How does an antibody grip a surface made mostly of charged and polar side chains? Water already serves such groups well, so a binder must replace the hydrogen bonds it displaces and find what nonpolar surface it can. That is the problem posed by this site, a set of helices and an adjoining loop on a DUF2383 domain-containing protein from Clostridia.

Target sequence: MNADVEFLNYVYQNSQMGIDTLEQLLEITEDEKLQTYLEKQIEGYRKFHNEARDILNRSGYDEKGLGTFEKIRTYLMVNLQTMADDSTSHIAKMLIQGSSMGITEAVKKLHQYENDVEKDIKKLMERLQEFEEENVEKLKEFL

Starting antibody Fv: VH: QVQLQESGPGLVKPSQTLSLTCSFSGFSLAIANVTVGWIRQPSGKGLEWLAYINYEDETAYNPSLKSRLTISKDTSKNQVSLKITSVTAADTAVYFCARVTDNEFLYWGQGTLVTVSS VL: DIQMTQSTSSLSASVGDRVTITCRASQRIASYLAWYQQKPGKAVKLLIYYLSSLQSGVPSRFSGSGSGTDYTLTISSLQQEDFATYFCQQAFELPLTFGQGTKLEIK

This is the structural model for those sequences.
């Protein structure tokens, strides 16, 4: 198992899930402040997504395929389709929970592999973790 | 620099098996975690995805042709091959190999024309 | 299977024009939409992936957008080298499917 590929796939997968989730939530939220914030965060996730894919492509590696994320994507779509409470506070709570799971997984990978991973790729993971931590703090303002 | 090159027979008679090979430079199938696929284009028509094979030898096939398609790889030759059995005139097309990433086609070969004719 | 439809088979435009090419999916495909350029005698080139991400080395005059089932490729200021056929492709589920193509002819 290549630690560089593990980190890049996590960044790619986490950012892809972030974009897919936020775009669906933009369709249902009527809060203009939340909409503006989510649009900003989509742009942030897209930068991570592009960076991870670009490094993987130049290095001759694939990201893990759609099958790896199909279960996660189905889960998000089911929750959004069955969501009875589309209030700003409820959406913020859901997003905080999702970002906190992403932070936890990033920290686990850093502890497991940080000494085996290329320095710039380690920094990319740390930047994503910081982005998610800032996201959790900002989302508290919408609770 | 990643490059893909198709090679094939040019002309195949109906009912025979069409064999195509994709050769690579700039990466090794034995080391790289890549997926390679095949797409075809009949003259003046659109693109049709045929199959792909990933680094773990997992395959996917277009169901419309699945019973006639076999994709395989030979890491010692750094090649991916596609076979299509029982060809007809409908299989006349330009055949492309491409690197597949997240179900998108990142780098394409130049294509090789295969004509099915008596 | 998801059908991808490019209702316009051919477009004519002049250098400098803003050009929009459309693509419709038979069901929702989220952001899993790519655009390709095919020039005569050249390998097919990926332009846009994941709805709106620009592939490395592609000029910034190309952009992608859309939602639901309706997608667009925009060329903000058409150049002579943009004469080509453009294909959309869904990456949401197997089998992977392409639109029929839109040929862009430069006057």
């Amino acid at each position: 198992m290549n630690a560089d590929v593990e980190f890049l796939n996590y960044v790619y997968q986490n950012s892809q899930m972030g974009i897919d989730t936020l775009e669906q939530l933009l369709e249902i939220t009527e809060d203009e402040k939340l909409q503006t914030y989510l649009e900003k965060q989509i742009e942030g996730y897209r930068k991570f997504h592009n960076e991870a894919r670009d490094i993987l492509n130049r290095s001759g590696y694939d990201e893990k395929g759609l099958g790896t994320f199909e279960k996660i994507r189905t889960y998000l779509m089911v929750n959004l389709q069955t969501m009875a409470d589309d209030s700003t506070s409820h959406i913020a709570k859901m997003l905080i929970q999702g970002s906190s799971m992403g932070i936890t997984e990033a920290v686990k990978k850093l502890h497991q592999y940080e000494n085996d991973v290329e320095k710039d790729i380690k920094k990319l993971m740390e930047r994503l973790q910081e982005f998610e931590e800032e996201n959790v703090e900002k989302l508290k303002e919408f609770l | 620099q990643v490059q893909l090159q198709e090679s094939g027979p040019g002309l195949v008679k109906p009912s025979q098996t069409l064999s195509l090979t994709c050769s690579f430079s700039g990466f090794s199938l034995a080391i790289a975690n890549v997926t390679v696929g095949w797409i075809r284009q009949p003259s003046g028509k659109g693109l049709e995805w045929l199959a792909y094979i990933n680094y773990e030898d997992e395959t996917a096939y277009n169901p419309s042709l699945k019973s006639r398609l076999t994709i395989s790889k030979d890491t010692s030759k750094n090649q991916v091959s596609l076979k299509i059995t029982s060809v007809t005139a409908a299989d006349t097309a330009v055949y492309f190999c491409a690197r597949v990433t997240d179900n998108e086609f990142l780098y394409w070969g130049q294509g090789t024309l295969v004509t099915v004719s008596s | 299977d998801i059908q991808m439809t490019q209702s316009t088979s051919s477009l004519s435009a002049s250098v400098g024009d803003r050009v929009t090419i459309t693509c419709r999916a038979s069901q929702r495909i989220a952001s899993y939409l790519a655009w390709y350029q095919q020039k005569p005698g050249k390998a097919v080139k990926l332009l846009i992936y994941y709805l709106s991400s620009l592939q490395s080395g592609v000029p910034s005059r190309f952009s992608g957008s859309g939602s639901g089932t309706d997608y667009t490729l925009t060329i903000s200021s058409l150049q002579q080298e943009d004469f080509a056929t453009y294909f959309c492709q869904q990456a949401f589920e197997l089998p992977l499917t392409f639109g029929q193509g839109t040929k862009l002819e430069i006057k």

Every structure and binding outcome described here is computed rather than measured. H: and L: mark the antibody's heavy and light chains, and residues without a prefix belong to the target. Numbering runs sequentially along each chain. Each step mutates the incumbent, the best design so far.

## Step 1: H:Val34Ile/L:Ser31Leu

H:Val34, in CDR-H1, only grazes target Gly60 and Asp62, while L:Ser31, in CDR-L1, hydrogen-bonds to Glu23. Is H:Val34Ile/L:Ser31Leu harmful or helpful?

Result: Helpful, according to the prediction, and both mutations are kept. H:Ile34 rests against Gly60, and L:Leu31 trades the hydrogen bond for packing against Glu23. Elsewhere, H:Asp102 loses its bond to Gln16. The added packing may outweigh the lost bonds, though neither mutation can be credited alone.

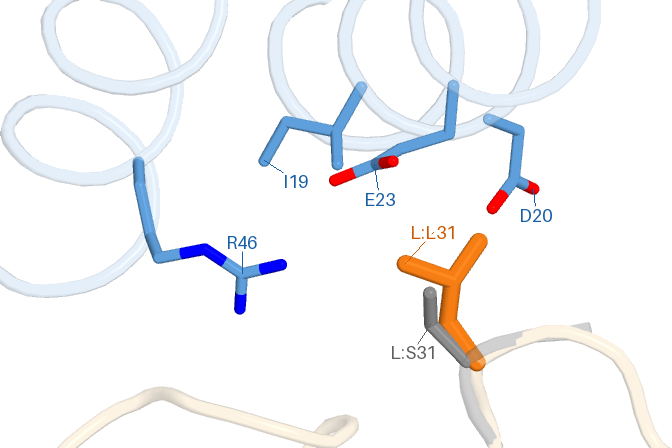
L:Ser31Leu, with the old side chain in gray, the new one in orange, and target Ile19, Asp20, Glu23 and Arg46 in blue. In every panel, a dashed line is a polar contact in that particular model; the description keeps to bonds found in a majority of the models.

## Step 2: H:Asn33Val/H:Thr35Leu

In CDR-H1, H:Asn33 pairs its backbone with those of target Gly60 and Asp62 and leans on Tyr61. H:Thr35 bonds to Asp62 through both backbone and side chain. Does H:Asn33Val/H:Thr35Leu weaken or strengthen binding?

Result: It greatly weakens predicted binding, and the incumbent stays. The variant cannot be placed reliably on the target, so its contacts are unknown. One plausible cause is that leucine adds bulk beside Asp62 while offering no hydroxyl to its carboxylate.

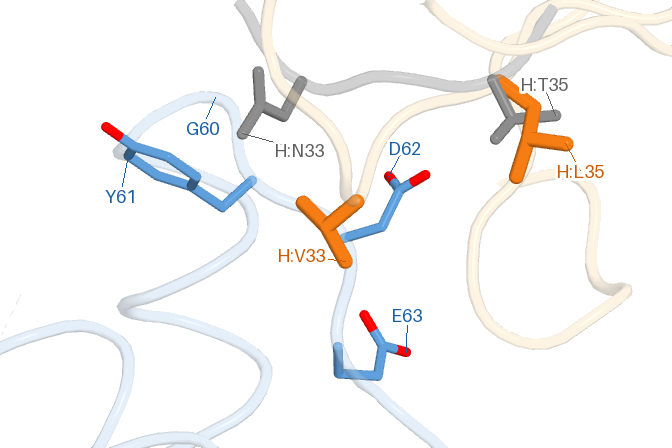
H:Asn33Val/H:Thr35Leu, shown with target Gly60, Tyr61, Asp62 and Glu63.

## Step 3: H:Asp102Asn

H:Asp102, in CDR-H3, hydrogen-bonds to target Tyr12 and lies against Glu63, another negative charge. Asparagine has a similar shape but is neutral. Will the target be bound less tightly after H:Asp102Asn?

Result: Yes, less tightly in the model, so aspartate remains. The asparagine bonds to both Tyr12 and Glu63. L:Gln55 gains a bond to Arg53, while L:Tyr50 loses one to the Gln16 backbone. These contacts do not readily explain the decline, a reminder that removing an apparent repulsion need not help.

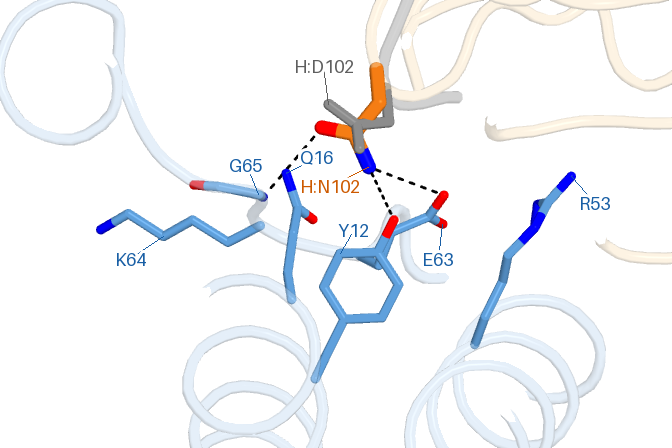
H:Asp102Asn, shown with target Tyr12, Gln16, Arg53 and Glu63.

## Step 4: H:Asn33Leu/L:Tyr32Leu

H:Asn33 lies along the target loop from Gly60 to Asp62, and L:Tyr32, in CDR-L1, hydrogen-bonds to Gln16 and Asp20. What does H:Asn33Leu/L:Tyr32Leu do to binding?

Result: It severely impairs predicted binding and is dropped. No dependable arrangement of the complex emerges. A leucine side chain cannot reproduce the tyrosine's hydrogen bonds, which may account for part of the loss, but the heavy-chain mutation could also contribute.

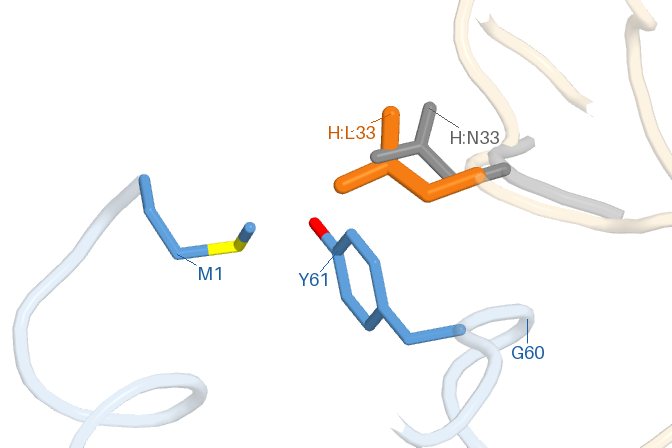
H:Asn33Leu, shown with target Met1, Gly60 and Tyr61.

## Step 5: L:Tyr49Thr

L:Tyr49 is a framework residue that hydrogen-bonds to target Asn50 and lies against Arg53. Would swapping the incumbent for the L:Tyr49Thr variant improve the design?

Result: No, it is a large predicted setback, and tyrosine stays. The binding geometry becomes uncertain. Threonine retains a hydroxyl, but it is probably too short to reach Asn50, and it has no ring to lay against the arginine.

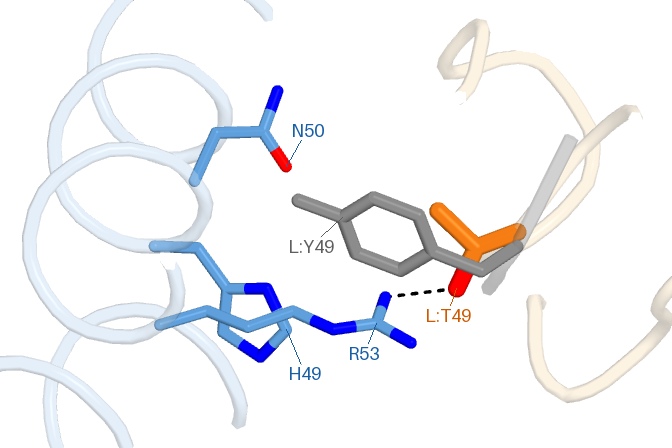
L:Tyr49Thr, shown with target His49, Asn50 and Arg53.

## Step 6: H:Glu104Asp

H:Glu104, in CDR-H3, forms a salt bridge with target Arg53. Aspartate carries the same charge on a side chain one carbon shorter. Is H:Glu104Asp harmful or helpful?

Result: Helpful, by the computation, and this variant becomes the incumbent. H:Asp104 keeps the salt bridge and also packs against Arg53. Further packing appears between H:Arg99 and Asn57, H:Thr101 and Glu63, and L:Leu31 and Ile19. The shorter acid may let the surfaces settle closer together.

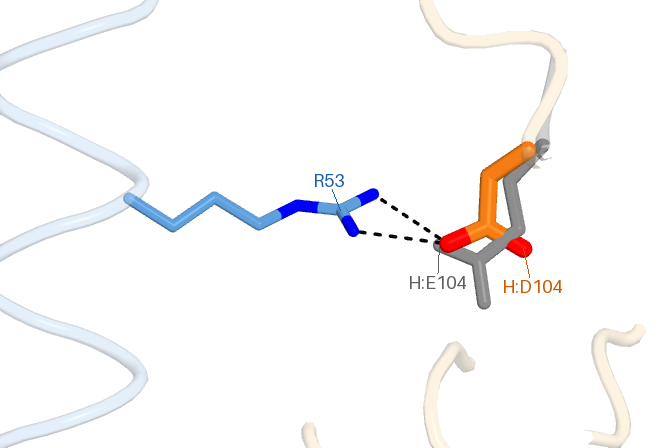
H:Glu104Asp, shown with target Arg53.

## Step 7: H:Asp104Glu/L:Tyr32Arg

H:Asp104 pairs with target Arg53, while L:Tyr32 bonds to Gln16 and Asp20 and touches Lys71. Does H:Asp104Glu/L:Tyr32Arg weaken or strengthen binding?

Result: It sharply weakens modelled binding, and neither mutation is kept. Glutamate preserves the salt bridge but gives up the packing on Arg53. L:Arg32 finds no stable partner, although its charge might seem suited to Asp20. Undoing step 6 presumably costs something, and the size of the drop suggests that losing the tyrosine does too.

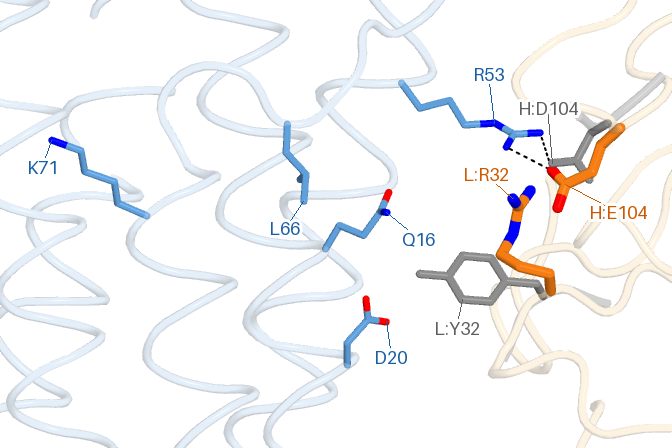
H:Asp104Glu/L:Tyr32Arg, shown with target Gln16, Asp20, Arg53, Leu66 and Lys71.

## Step 8: L:Phe92Trp/L:Glu93Leu

In CDR-L3, L:Phe92 bonds through its backbone to target Thr68 and Lys71 and rests on the lysine. L:Glu93 touches Thr68. Will the target be bound less tightly after L:Phe92Trp/L:Glu93Leu?

Result: Yes, far less tightly in the prediction, so the incumbent stands. The antibody shifts, bringing L:Trp92 against Asp20, Arg73 and Met77, and L:Leu93 against Glu70 and Arg73. The heavy chain gains contacts with Leu66, but CDR-H1 loses packing on Gly60 and a bond from H:Thr35 to Asp62. The new contacts seem to come at the expense of the hold on that loop.

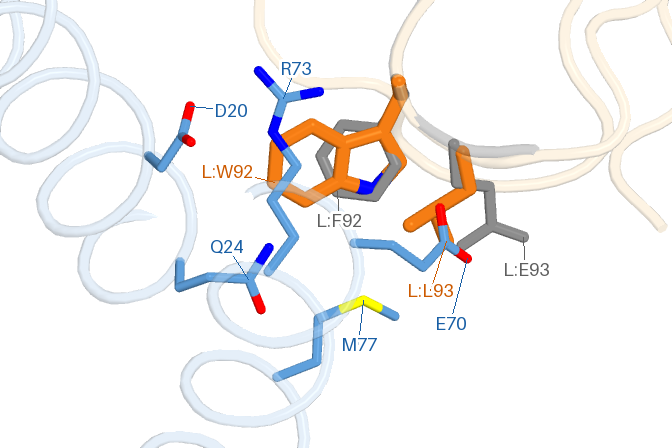
L:Phe92Trp/L:Glu93Leu, shown with target Asp20, Gln24, Glu70, Arg73 and Met77.

## Step 9: L:Tyr50Pro/L:Gln55Tyr

In CDR-L2, L:Tyr50 nestles among target Gln16, Ile19 and His49. It bonds to Asp20 and the Gln16 backbone, and its own backbone bonds to Arg46. L:Gln55 merely brushes Arg53. How does L:Tyr50Pro/L:Gln55Tyr affect binding?

Result: It is expected to impair binding badly and is set aside. The model finds no convincing placement. Proline removes the aromatic ring and hydroxyl and constrains the backbone, making it the likelier culprit, though the two mutations are not tested separately.

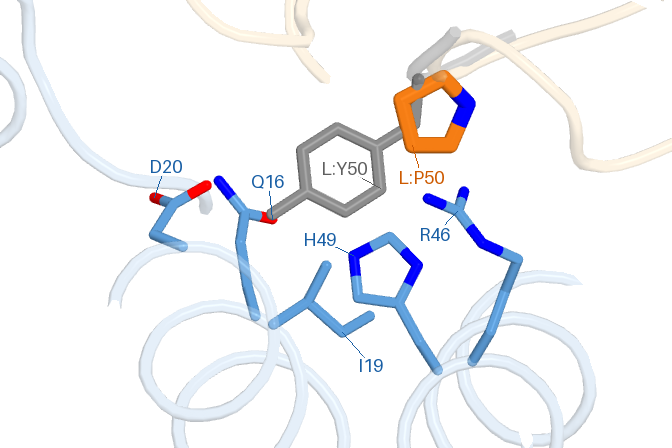
L:Tyr50Pro, shown with target Gln16, Ile19, Asp20, Arg46 and His49.

## Step 10: H:Thr35Tyr/L:Leu31Trp

H:Thr35 hydrogen-bonds to target Asp62, and L:Leu31 lies against Ile19 and Glu23. Would replacing the incumbent with the H:Thr35Tyr/L:Leu31Trp variant be an improvement?

Result: No, the prediction is a major setback, and the pair is discarded. Without a trustworthy structure the reason is conjecture, but either large ring could crowd a place that fits a smaller side chain.

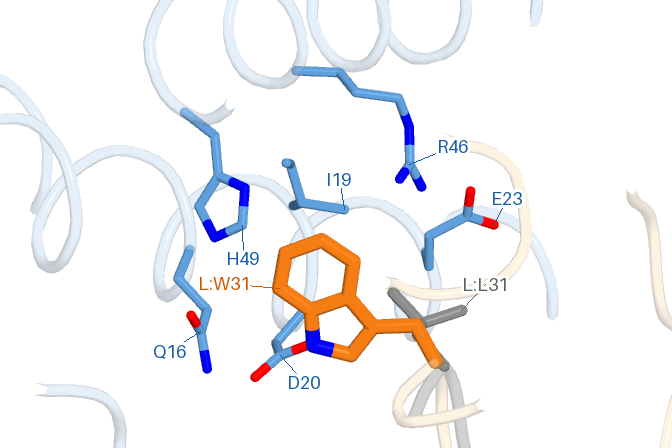
L:Leu31Trp, shown with target residues including Ile19, Asp20, Glu23 and Arg46.

## Step 11: H:Thr101Val/L:Phe92Arg

H:Thr101, in CDR-H3, hydrogen-bonds to target Asn57 and Glu63, while L:Phe92 contacts Thr68 and Lys71. Is H:Thr101Val/L:Phe92Arg harmful or helpful?

Result: Very harmful, as modelled, and the incumbent is unchanged. The antibody moves, with H:Val101 against Arg53 and L:Arg92 forming a salt bridge to Glu27. H:Asp102 gains a salt bridge to Arg53, but H:Asn33 loses its bond to Gly60 and its packing on Tyr61. As in step 8, new contacts apparently fail to make up for disturbing CDR-H1.

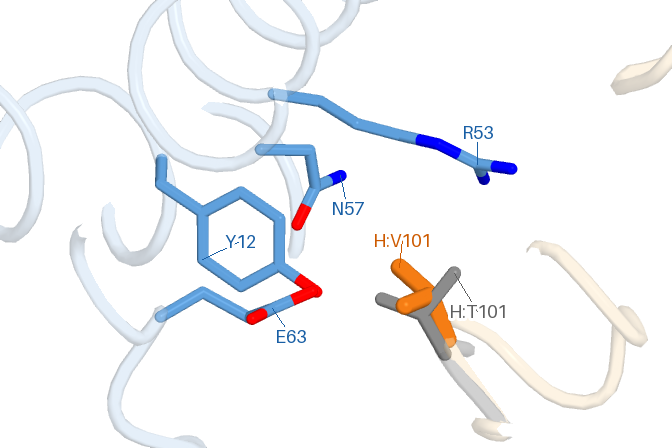
H:Thr101Val, shown with target Tyr12, Arg53, Asn57 and Glu63.

## Step 12: H:Thr101Phe/L:Ala30Leu

H:Thr101 bonds to target Asn57 and Glu63, whereas L:Ala30, in CDR-L1, has no consistent contact. Does H:Thr101Phe/L:Ala30Leu weaken or strengthen binding?

Result: It strengthens predicted binding, and both mutations join the incumbent. H:Phe101 fits among Tyr12, Arg53, Leu56 and Asp62, and L:Leu30 reaches Gln24 and Met77. H:Asp102 regains its bond to Gln16, while a few contacts lapse, including that of L:Leu31 with Ile19. Covering nonpolar patches probably repays the loss of threonine's hydrogen bonds, although each mutation's share is unknown.

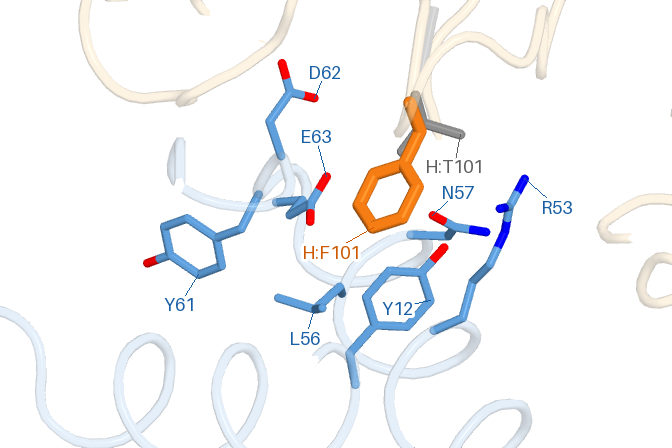
H:Thr101Phe, shown with target residues including Tyr12, Arg53, Leu56 and Asp62.

## Step 13: H:Leu106Glu/L:Leu30His

H:Leu106, in CDR-H3, rests on target Asn57, and L:Leu30 on Gln24 and Met77. Will the target be bound less tightly after H:Leu106Glu/L:Leu30His?

Result: Yes, computed binding is looser, so both leucines stay. H:Glu106 makes a salt bridge with Arg53 and a hydrogen bond to Asn57, but L:His30 scarcely reaches Gln24 and Gln81. H:Asn33 again loses its contacts with Gly60 and Tyr61. These losses, along with the cost of drawing a charge out of water, may exceed the gains.

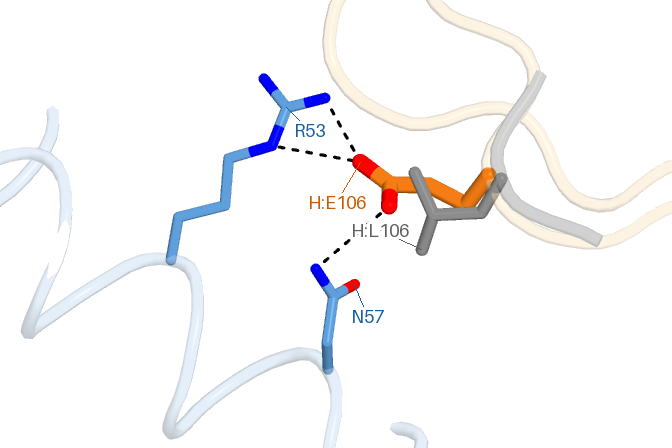
H:Leu106Glu, shown with target Arg53 and Asn57.

## Step 14: H:Asn33Thr

H:Asn33 makes backbone bonds with target Gly60 and Asp62 and touches Tyr61. Would swapping the incumbent for the H:Asn33Thr variant improve the design?

Result: No, it is predicted to be roughly a lateral change, and asparagine stays. Threonine keeps both backbone bonds and exchanges the Tyr61 packing for a side-chain bond to the Asp62 backbone. This suggests that backbone pairing matters more here than the choice between these two small polar residues.

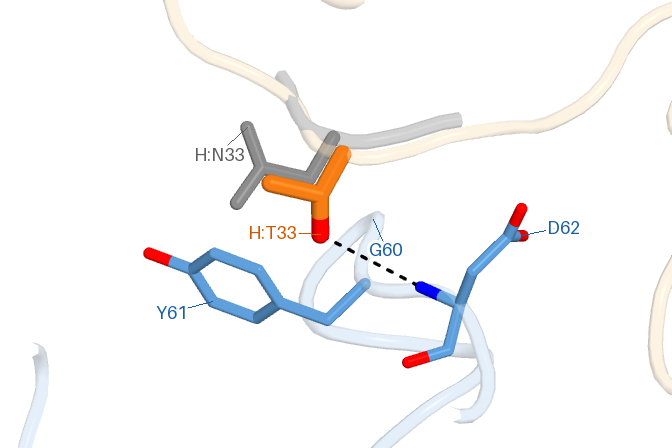
H:Asn33Thr, shown with target Gly60, Tyr61 and Asp62.

## What the target asks of a binder

The best design is the incumbent from step 12. It carries H:Val34Ile/H:Thr101Phe/H:Glu104Asp/L:Ala30Leu/L:Ser31Leu and is predicted to be far better than the start, with a confidently modelled interface.

Final sequence: VH: QVQLQESGPGLVKPSQTLSLTCSFSGFSLAIANITVGWIRQPSGKGLEWLAYINYEDETAYNPSLKSRLTISKDTSKNQVSLKITSVTAADTAVYFCARVFDNDFLYWGQGTLVTVSS VL: DIQMTQSTSSLSASVGDRVTITCRASQRILLYLAWYQQKPGKAVKLLIYYLSSLQSGVPSRFSGSGSGTDYTLTISSLQQEDFATYFCQQAFELPLTFGQGTKLEIK

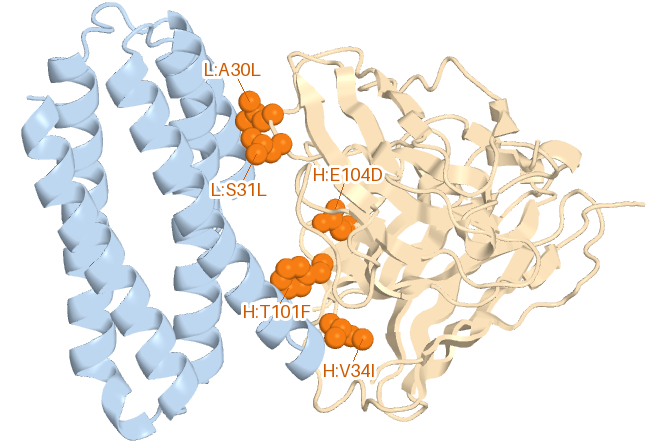
The whole final complex, with the target in pale blue, the antibody in pale orange, and side chains that differ from the start as orange spheres.

Along the target's Gly60 to Asp62 loop, the predictions favor a close polar fit. A small residue, H:Asn33 or H:Thr33, supplies backbone pairing, while the hydroxyl of H:Thr35 and the charge of H:Arg99 meet Asp62. In CDR-H3, single mutations favor the shorter acid H:Asp104 opposite Arg53, and H:Asp102 over its amide beside Tyr12.

On the helices, the predictions favor tyrosines, which both pack and hydrogen-bond: L:Tyr49 at Asn50 and Arg53, and L:Tyr32 and L:Tyr50 around Gln16 and Asp20. Only L:Tyr49 is tested alone. Nonpolar side chains complete the fit, with H:Phe101 against Tyr12 and Leu56, L:Leu30 against Met77, H:Ile34 against Gly60 and L:Leu31 against Glu23, though the evidence for these comes from paired mutations.

The predictions argue against removing those tyrosines and, less certainly, against enlarging H:Thr35 or replacing L:Phe92. They also disfavor extra salt bridges or packing that come with a loss of contact between CDR-H1 and the target loop.